Q: Which surface of the target, large ribosomal subunit protein uL22, does this 71-residue minibinder cover?
Target sequence: MPPVRALAKSLSASQKRLKPILDLVRGRRVDDALVQLSLLPSPWAKTVAKVVASAAANAENNMLMNRDNLRIIHISADNAKSLKRFRPRARGRIGKIIKRSSHVMVVVDEDEDRS
Starting binder sequence: SVSERVNFIAEQAYELGGDERLARVARDYLAFLLRNGRMSEEDVRRMISILSRKYPNVDWDEVERAVLASQ

Predicted starting complex, target first:
Amino acid sequence: MPPVRALAKSLSASQKRLKPILDLVRGRRVDDALVQLSLLPSPWAKTVAKVVASAAANAENNMLMNRDNLRIIHISADNAKSLKRFRPRARGRIGKIIKRSSHVMVVVDEDEDRS
Amino acid sequence: SVSERVNFIAEQAYELGGDERLARVARDYLAFLLRNGRMSEEDVRRMISILSRKYPNVDWDEVERAVLASQ
Repeated sequence: MPPVRALAKSLSASQKRLKPILDLVRGRRVDDALVQLSLLPSPWAKTVAKVVASAAANAENNMLMNRDNLRIIHISADNAKSLKRFRPRARGRIGKIIKRSSHVMVVVDEDEDRS
Repeated sequence: SVSERVNFIAEQAYELGGDERLARVARDYLAFLLRNGRMSEEDVRRMISILSRKYPNVDWDEVERAVLASQ
């Protein structure tokens, strides 16, 4: 019944850091996207690759879709809640640390062959 | 069914990012289904009618216009 997997994870990267990586894979075939991500030096590319791979595995195993035909229909990141940390115990070192995080959503589905 | 698939994706998007995420995801997925021939324009309008009752704060007129313009 649930077809294509949209899978989101709370990531330690902001939407701003993720956007260039997401733009590289948006609309691509899953297999091509995973190869491209594996070539990037950024650790966030590995994290995005895990999300894409999870969506593809769900589509293949649960929906019996043909892995070769899977395409990334939608991929985006939204900001999650910011983490705030205060260190009131230090001598005059009261500071606010904001650690941004994101939820990534991936939708994959079989695309009709246009060739 | 395709309608059940759209509903599931919409629920996931809403849980992650509320109305704004849902609108973007629904727009992309419905446009894909229309272009792919898996939904007709009538099917898209019917699906949007269903979604508008569940998620009334989304601007579904804008979503519909964007999806139909993507042909």

A: Its first two helices lie across a face of the target's strands. The target offers nonpolar V4, I73, M105 and V107 there, along with H74, H103 and the acidic D78 and D109. Every structure and binding outcome here is computed, with nothing measured. Each variant is compared with its parent, the best design so far, and replacements are always in the binder.

Q: Does R5P with F32M disrupt association with the target?

A: Yes, predicted association is severely disrupted. In the parent, R5 in helix 1 forms a salt bridge with target D109, and F32 in helix 2 rests against target I73, D109 and D111. The variant has no reliable pose. Proline removes the charge and may strain the helix, while methionine lacks the flat ring, so either could be responsible.

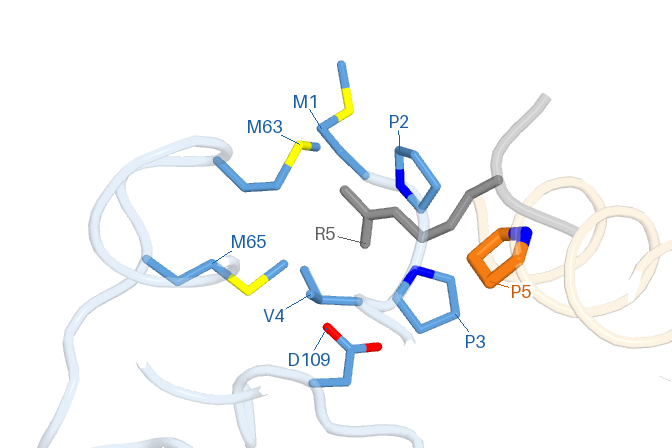
R5P near target P3, V4 and D109, with the old side chain gray, the new one orange and target residues blue. Only one of the repeated predictions is pictured each time, with dashes for its possible hydrogen bonds; the description keeps to bonds found in a majority of the models.

Q: Could F8M with N36D give a tighter hold?

A: No, the predicted hold is looser. The parent's F8 lies against target P2 and R5, and its N36, in helix 2, touches target E112. The new contacts are uncertain, but an aspartate may be repelled by this acidic stretch of the target.

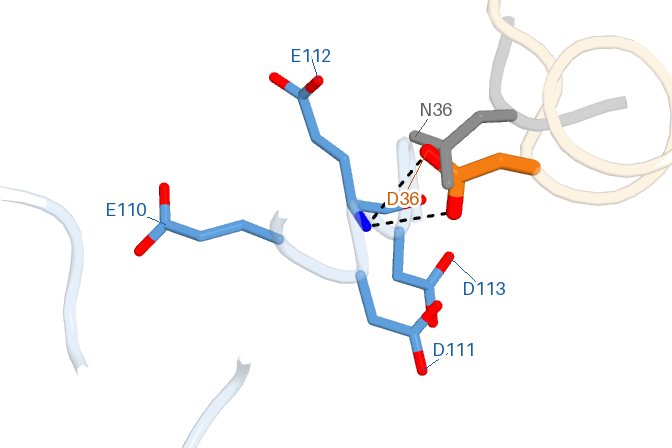
N36D near target D111, E112 and D113.

Q: Is binding impaired by D28L with R38I?

A: Yes, heavily impaired in the prediction. The parent's D28 in helix 2 hydrogen-bonds to target H74, and its loop residue R38 pairs with target D109. The variant cannot be placed confidently, but neither nonpolar side chain could make those bonds, which may explain the loss.

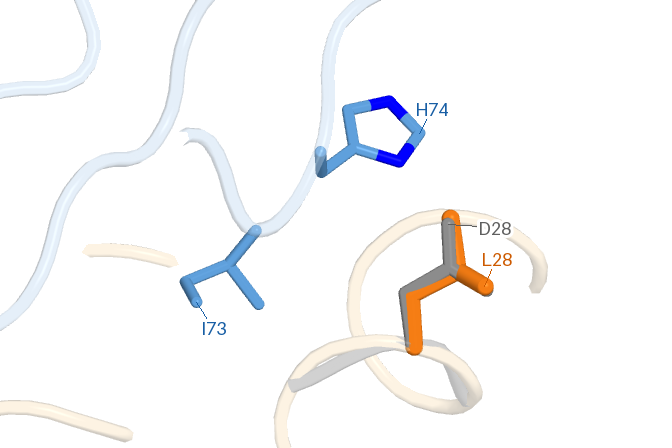
D28L near target I73 and H74, with the variant laid onto the parent's pose.

Q: True or false: the L16K, R38P variant binds less tightly than the parent.

A: True, it is predicted to bind far less tightly, and its position on the target is unresolved. The parent's L16 in helix 1 nestles against target A8, H103 and M105. Lysine would bring a charge to that largely nonpolar contact, while proline gives up the bridge to target D109. Both are plausible costs.

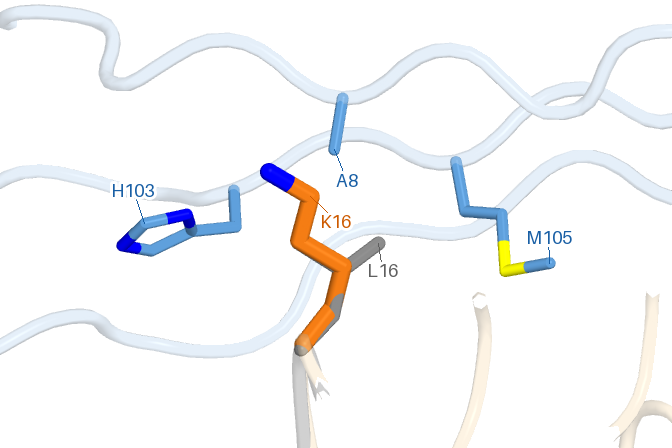
L16K near target A8, H103 and M105, with the variant laid onto the parent's pose.

Q: How should the A13E, R21A variant rank against the parent?

A: About level in predicted binding. In helix 1, E13 keeps alanine's contact with target M105 and adds hydrogen bonds to target H74 and S76, but sits near the like charge of target D78. In helix 2, A21 only grazes that aspartate, losing arginine's salt bridge to it and hydrogen bond to the target's H103 backbone. The pose shifts, and gains may offset losses. The starting design remains the parent.

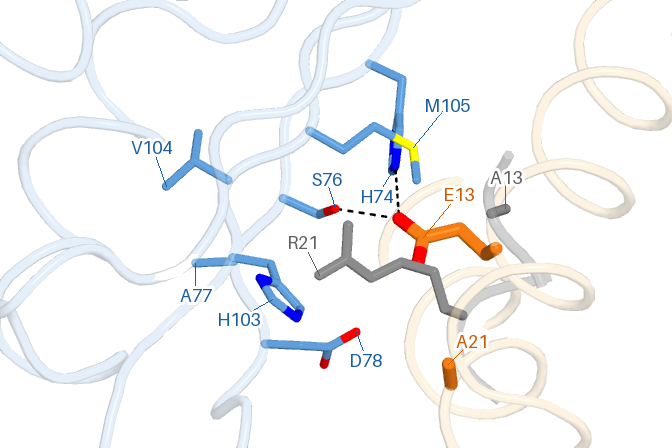
A13E and R21A near target H74, S76, D78 and M105.

Q: Does F8I with A13Q disrupt association?

A: Yes, modelled association is badly disrupted. The parent's F8 meets target P2 and R5, and its A13 meets target M105, but no dependable pose emerges for their replacements. Size at position 13 is a doubtful explanation, since the similarly sized glutamate was accommodated, albeit alongside R21A.

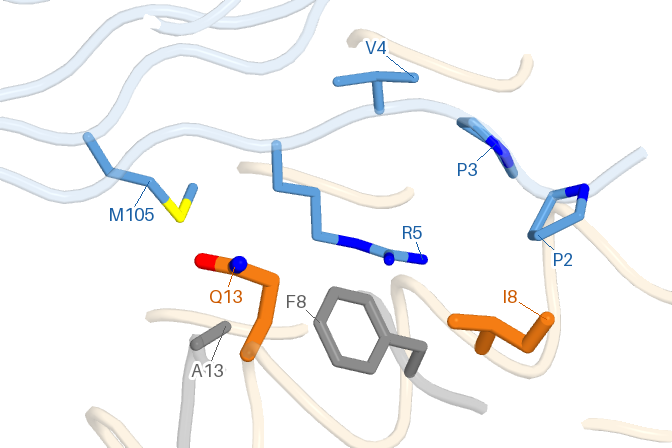
F8I and A13Q near target P2, R5 and M105.

Q: Could R5K with F32Y give a tighter hold?

A: No, a much looser hold is predicted, without a trustworthy pose. Lysine keeps the charge but may not reproduce arginine's bridge to target D109. Tyrosine keeps the ring but adds a hydroxyl that may fit poorly near target I73, D109 and D111. Which matters more is unclear.

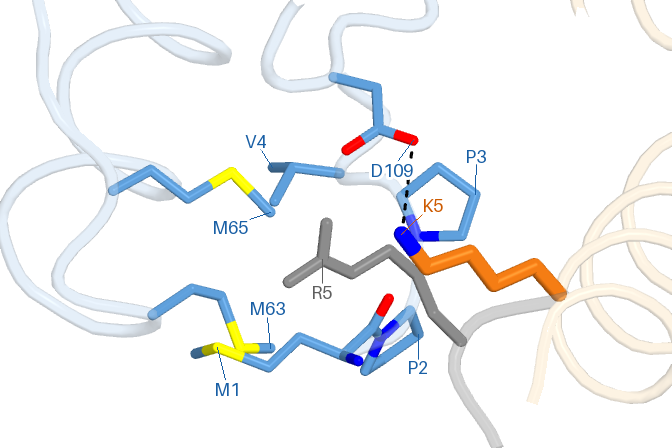
R5K near target P3, V4 and D109.

Q: Is binding impaired by R24V with Y29K?

A: Yes, predicted binding is greatly impaired. Both sit in helix 2, where the parent's R24 pairs with target D78, and its Y29 covers target V107 and hydrogen-bonds to target D109. The new arrangement is uncertain. Lysine might reach the aspartate, but is probably a poor substitute for a ring over valine.

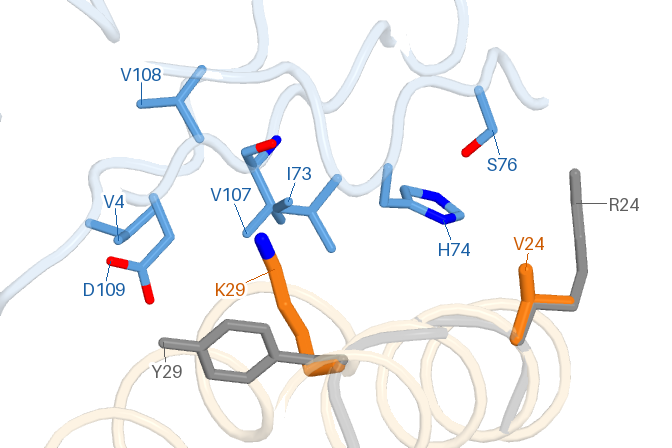
R24V and Y29K near target H74, V107 and D109, with the variant laid onto the parent's pose.

Q: True or false: the L16V, R21M variant binds less tightly than the parent.

A: False; it is predicted to bind far more tightly. V16 keeps leucine's contacts with target H103 and M105 while letting go of target A8. M21 still lies against target D78 and M105, without arginine's salt bridge or backbone hydrogen bond, and binder R24 gains a hydrogen bond to the target's A77 backbone. A compact valine and a flexible methionine may fit better around target M105, though their effects cannot be separated. This variant becomes the parent.

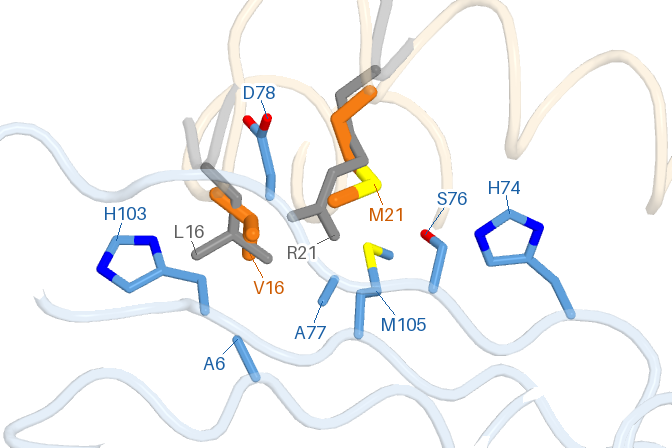
L16V and R21M near target D78, H103 and M105.

Q: How should the F32L, R38K variant rank against this parent?

A: Far below it in predicted binding, with no convincing placement on the target. Leucine stays nonpolar but lacks the ring that spans target I73, D109 and D111. Lysine stays positive but offers fewer hydrogen bonds than arginine to target D109. Shape may matter as much as chemical class here.

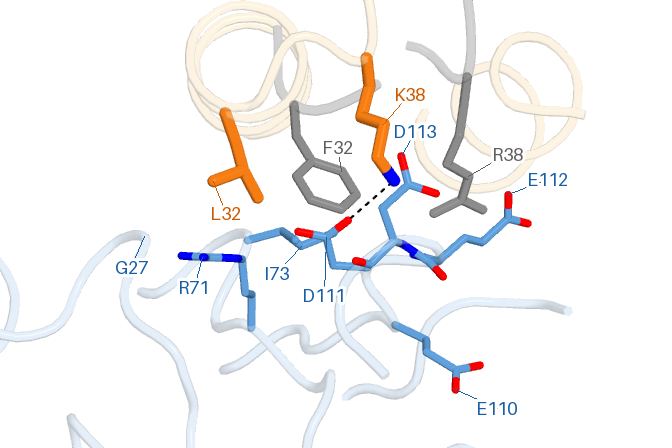
F32L and R38K near target I73, D111 and E112.

Q: Does F8A with R24E disrupt association?

A: No, predicted association is promoted. Binder A8 loses phenylalanine's contact with target P2 and makes no lasting one of its own. E24 gives up the hydrogen bond to the target's A77 backbone and only brushes target H74 and S76. These contacts do not explain the gain, though they suggest neither old side chain is essential. Both replacements join the parent.

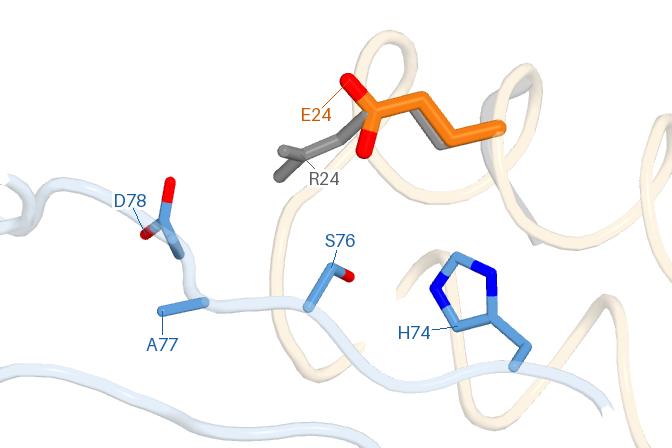
R24E near target H74, S76, A77 and D78.

Q: Could F32W with K54R give a tighter hold?

A: No, the modelled hold is far looser. W32 still meets target I73, but trades target D109 and D111 for E110. Position 54, in helix 3, makes no stable target contact with either side chain. A poor fit of the larger ring is the likelier cause, although an indirect effect of K54R remains possible.

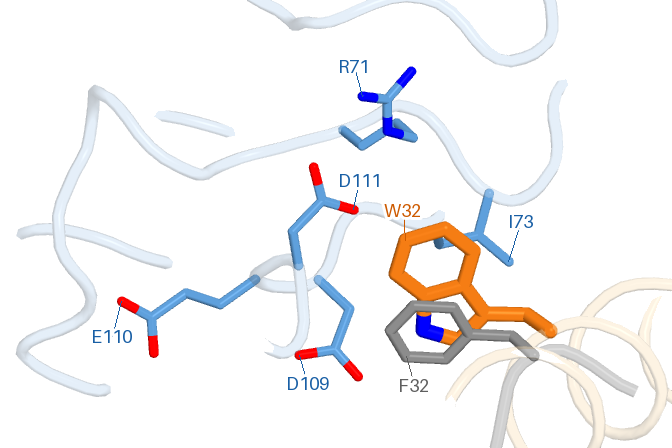
F32W near target I73, D109, E110 and D111.

Q: Is binding impaired by I9A with F32W?

A: Yes, strongly impaired according to the prediction. This time W32 keeps phenylalanine's partners, and A9 in helix 1 still touches target V107, as isoleucine does. Binder A8 gains contact with target P2, while binder V16 loses target M105. Alanine may cover the valine too thinly, and tryptophan is again suspect: touching the same residues need not mean fitting as well.

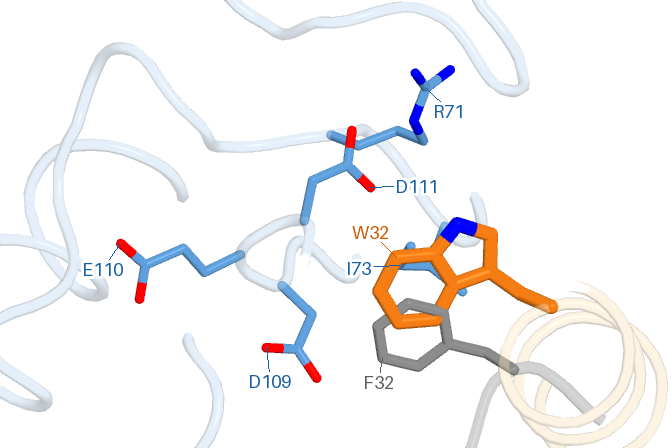
F32W near target I73, D109 and D111.

Q: True or false: the M21F, F32I variant binds less tightly than the parent.

A: True, its expected binding is much weaker. F21 keeps target M105 but exchanges target D78 for H74, and I32 keeps target I73 but leaves target D109 and D111 for G27. The pose shifts: binder D28 gains a salt bridge with target R26, binder I9 moves from target V107 to I73, and binder V16 loses target H103 and M105. The new shapes seem to pull helix 1 from its nonpolar seat.

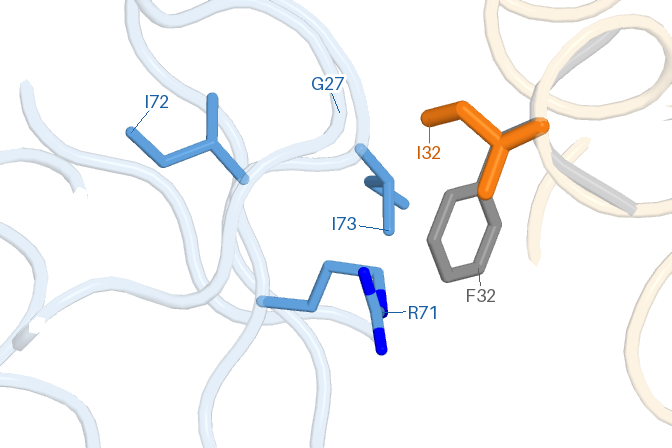
F32I near target G27 and I73, with the parent laid onto the new pose.

Q: How should the N57G, E64L variant rank against the parent?

A: Roughly level in computed binding. Position 57 lies in a loop and position 64 in helix 4, and neither holds a target contact before or after, which probably explains the tolerance. Binder V16 does lose touch with target M105, so that loss alone need not be costly. The parent is retained.

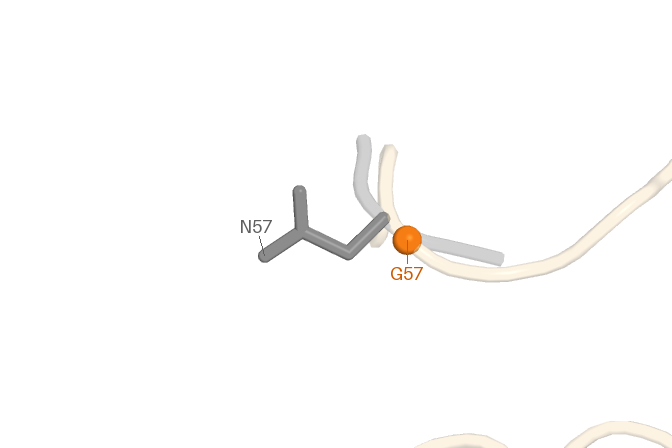
N57G, with no target residue close enough to be drawn.

Q: Does V16Y with M21L disrupt association?

A: Yes, predicted association is sharply disrupted. Y16 keeps target H103 and M105 and loses target A6, while adding contact with target V104 and a hydrogen bond to its backbone. L21 keeps target M105 but no longer reaches target D78. Despite the new bond, tyrosine may be too bulky here, or branched leucine may fit less well than methionine.

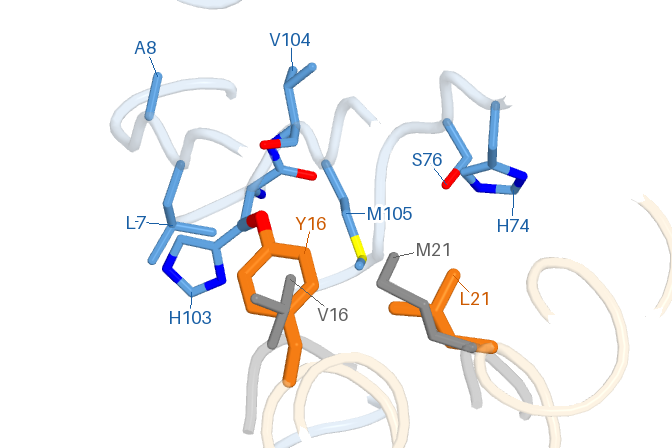
V16Y and M21L near target H103, V104 and M105.

Q: Could Q12F with Y29I give a tighter hold?

A: No, a far looser hold is expected. In helix 1, F12 keeps glutamine's contact with target M105 but swaps target V4 for target R5. I29 still meets target V107 and adds target I73, but loses tyrosine's contact and hydrogen bond with target D109. That loss could matter, although Q12F may contribute.

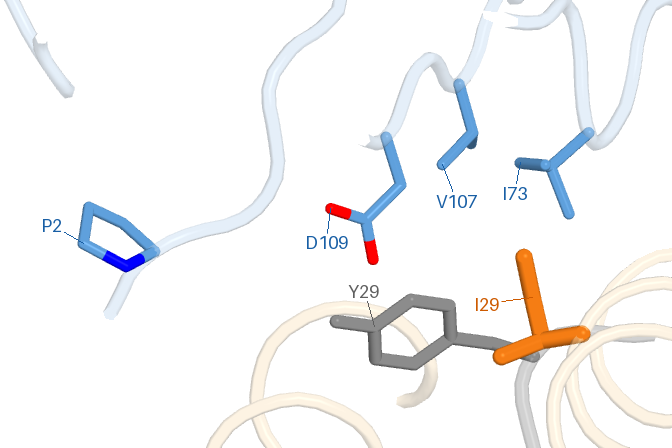
Y29I near target I73, V107 and D109.

Q: Which design is best overall?

A: The one carrying F8A, L16V, R21M and R24E. It has a confidently modelled interface and is predicted to bind far better than the starting design.
Final binder sequence: SVSERVNAIAEQAYEVGGDEMLAEVARDYLAFLLRNGRMSEEDVRRMISILSRKYPNVDWDEVERAVLASQ

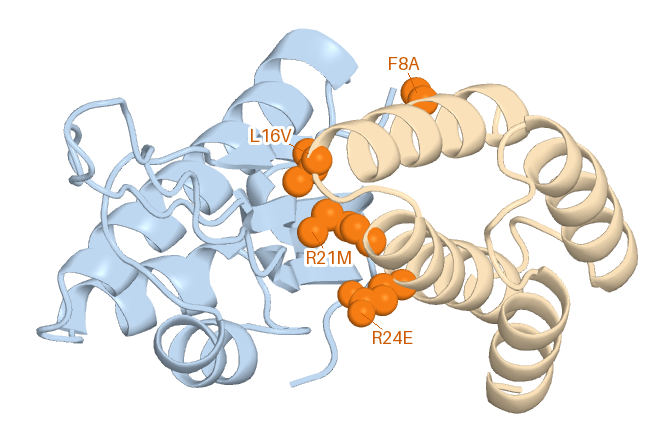
The final complex, with the target pale blue, the binder pale orange and side chains that differ from the start as orange spheres.

Q: What does this target want from a binder?

A: The predictions favor close-fitting, mostly nonpolar side chains around target M105, supplied by binder Q12, A13, V16, M21 and V25, with compact valine at 16 paired with flexible methionine at 21. Binder I9 and Y29 cover target V107, and F32 spans target I73, D109 and D111. Polar anchors complete the interface: binder D28 bonds to target H74, and binder Y29 and R38 to target D109. Binder R5 ends up against target M1 and P2, while positions 8 and 24 need no firm contact.

The predictions argue against lysine or tyrosine at 16, shrinking I9, or removing those anchors. Every variant replacing R5, Y29, F32 or R38 fares far worse, even with similar chemistry. Because replacements always come in pairs, these preferences remain inferences for any single position.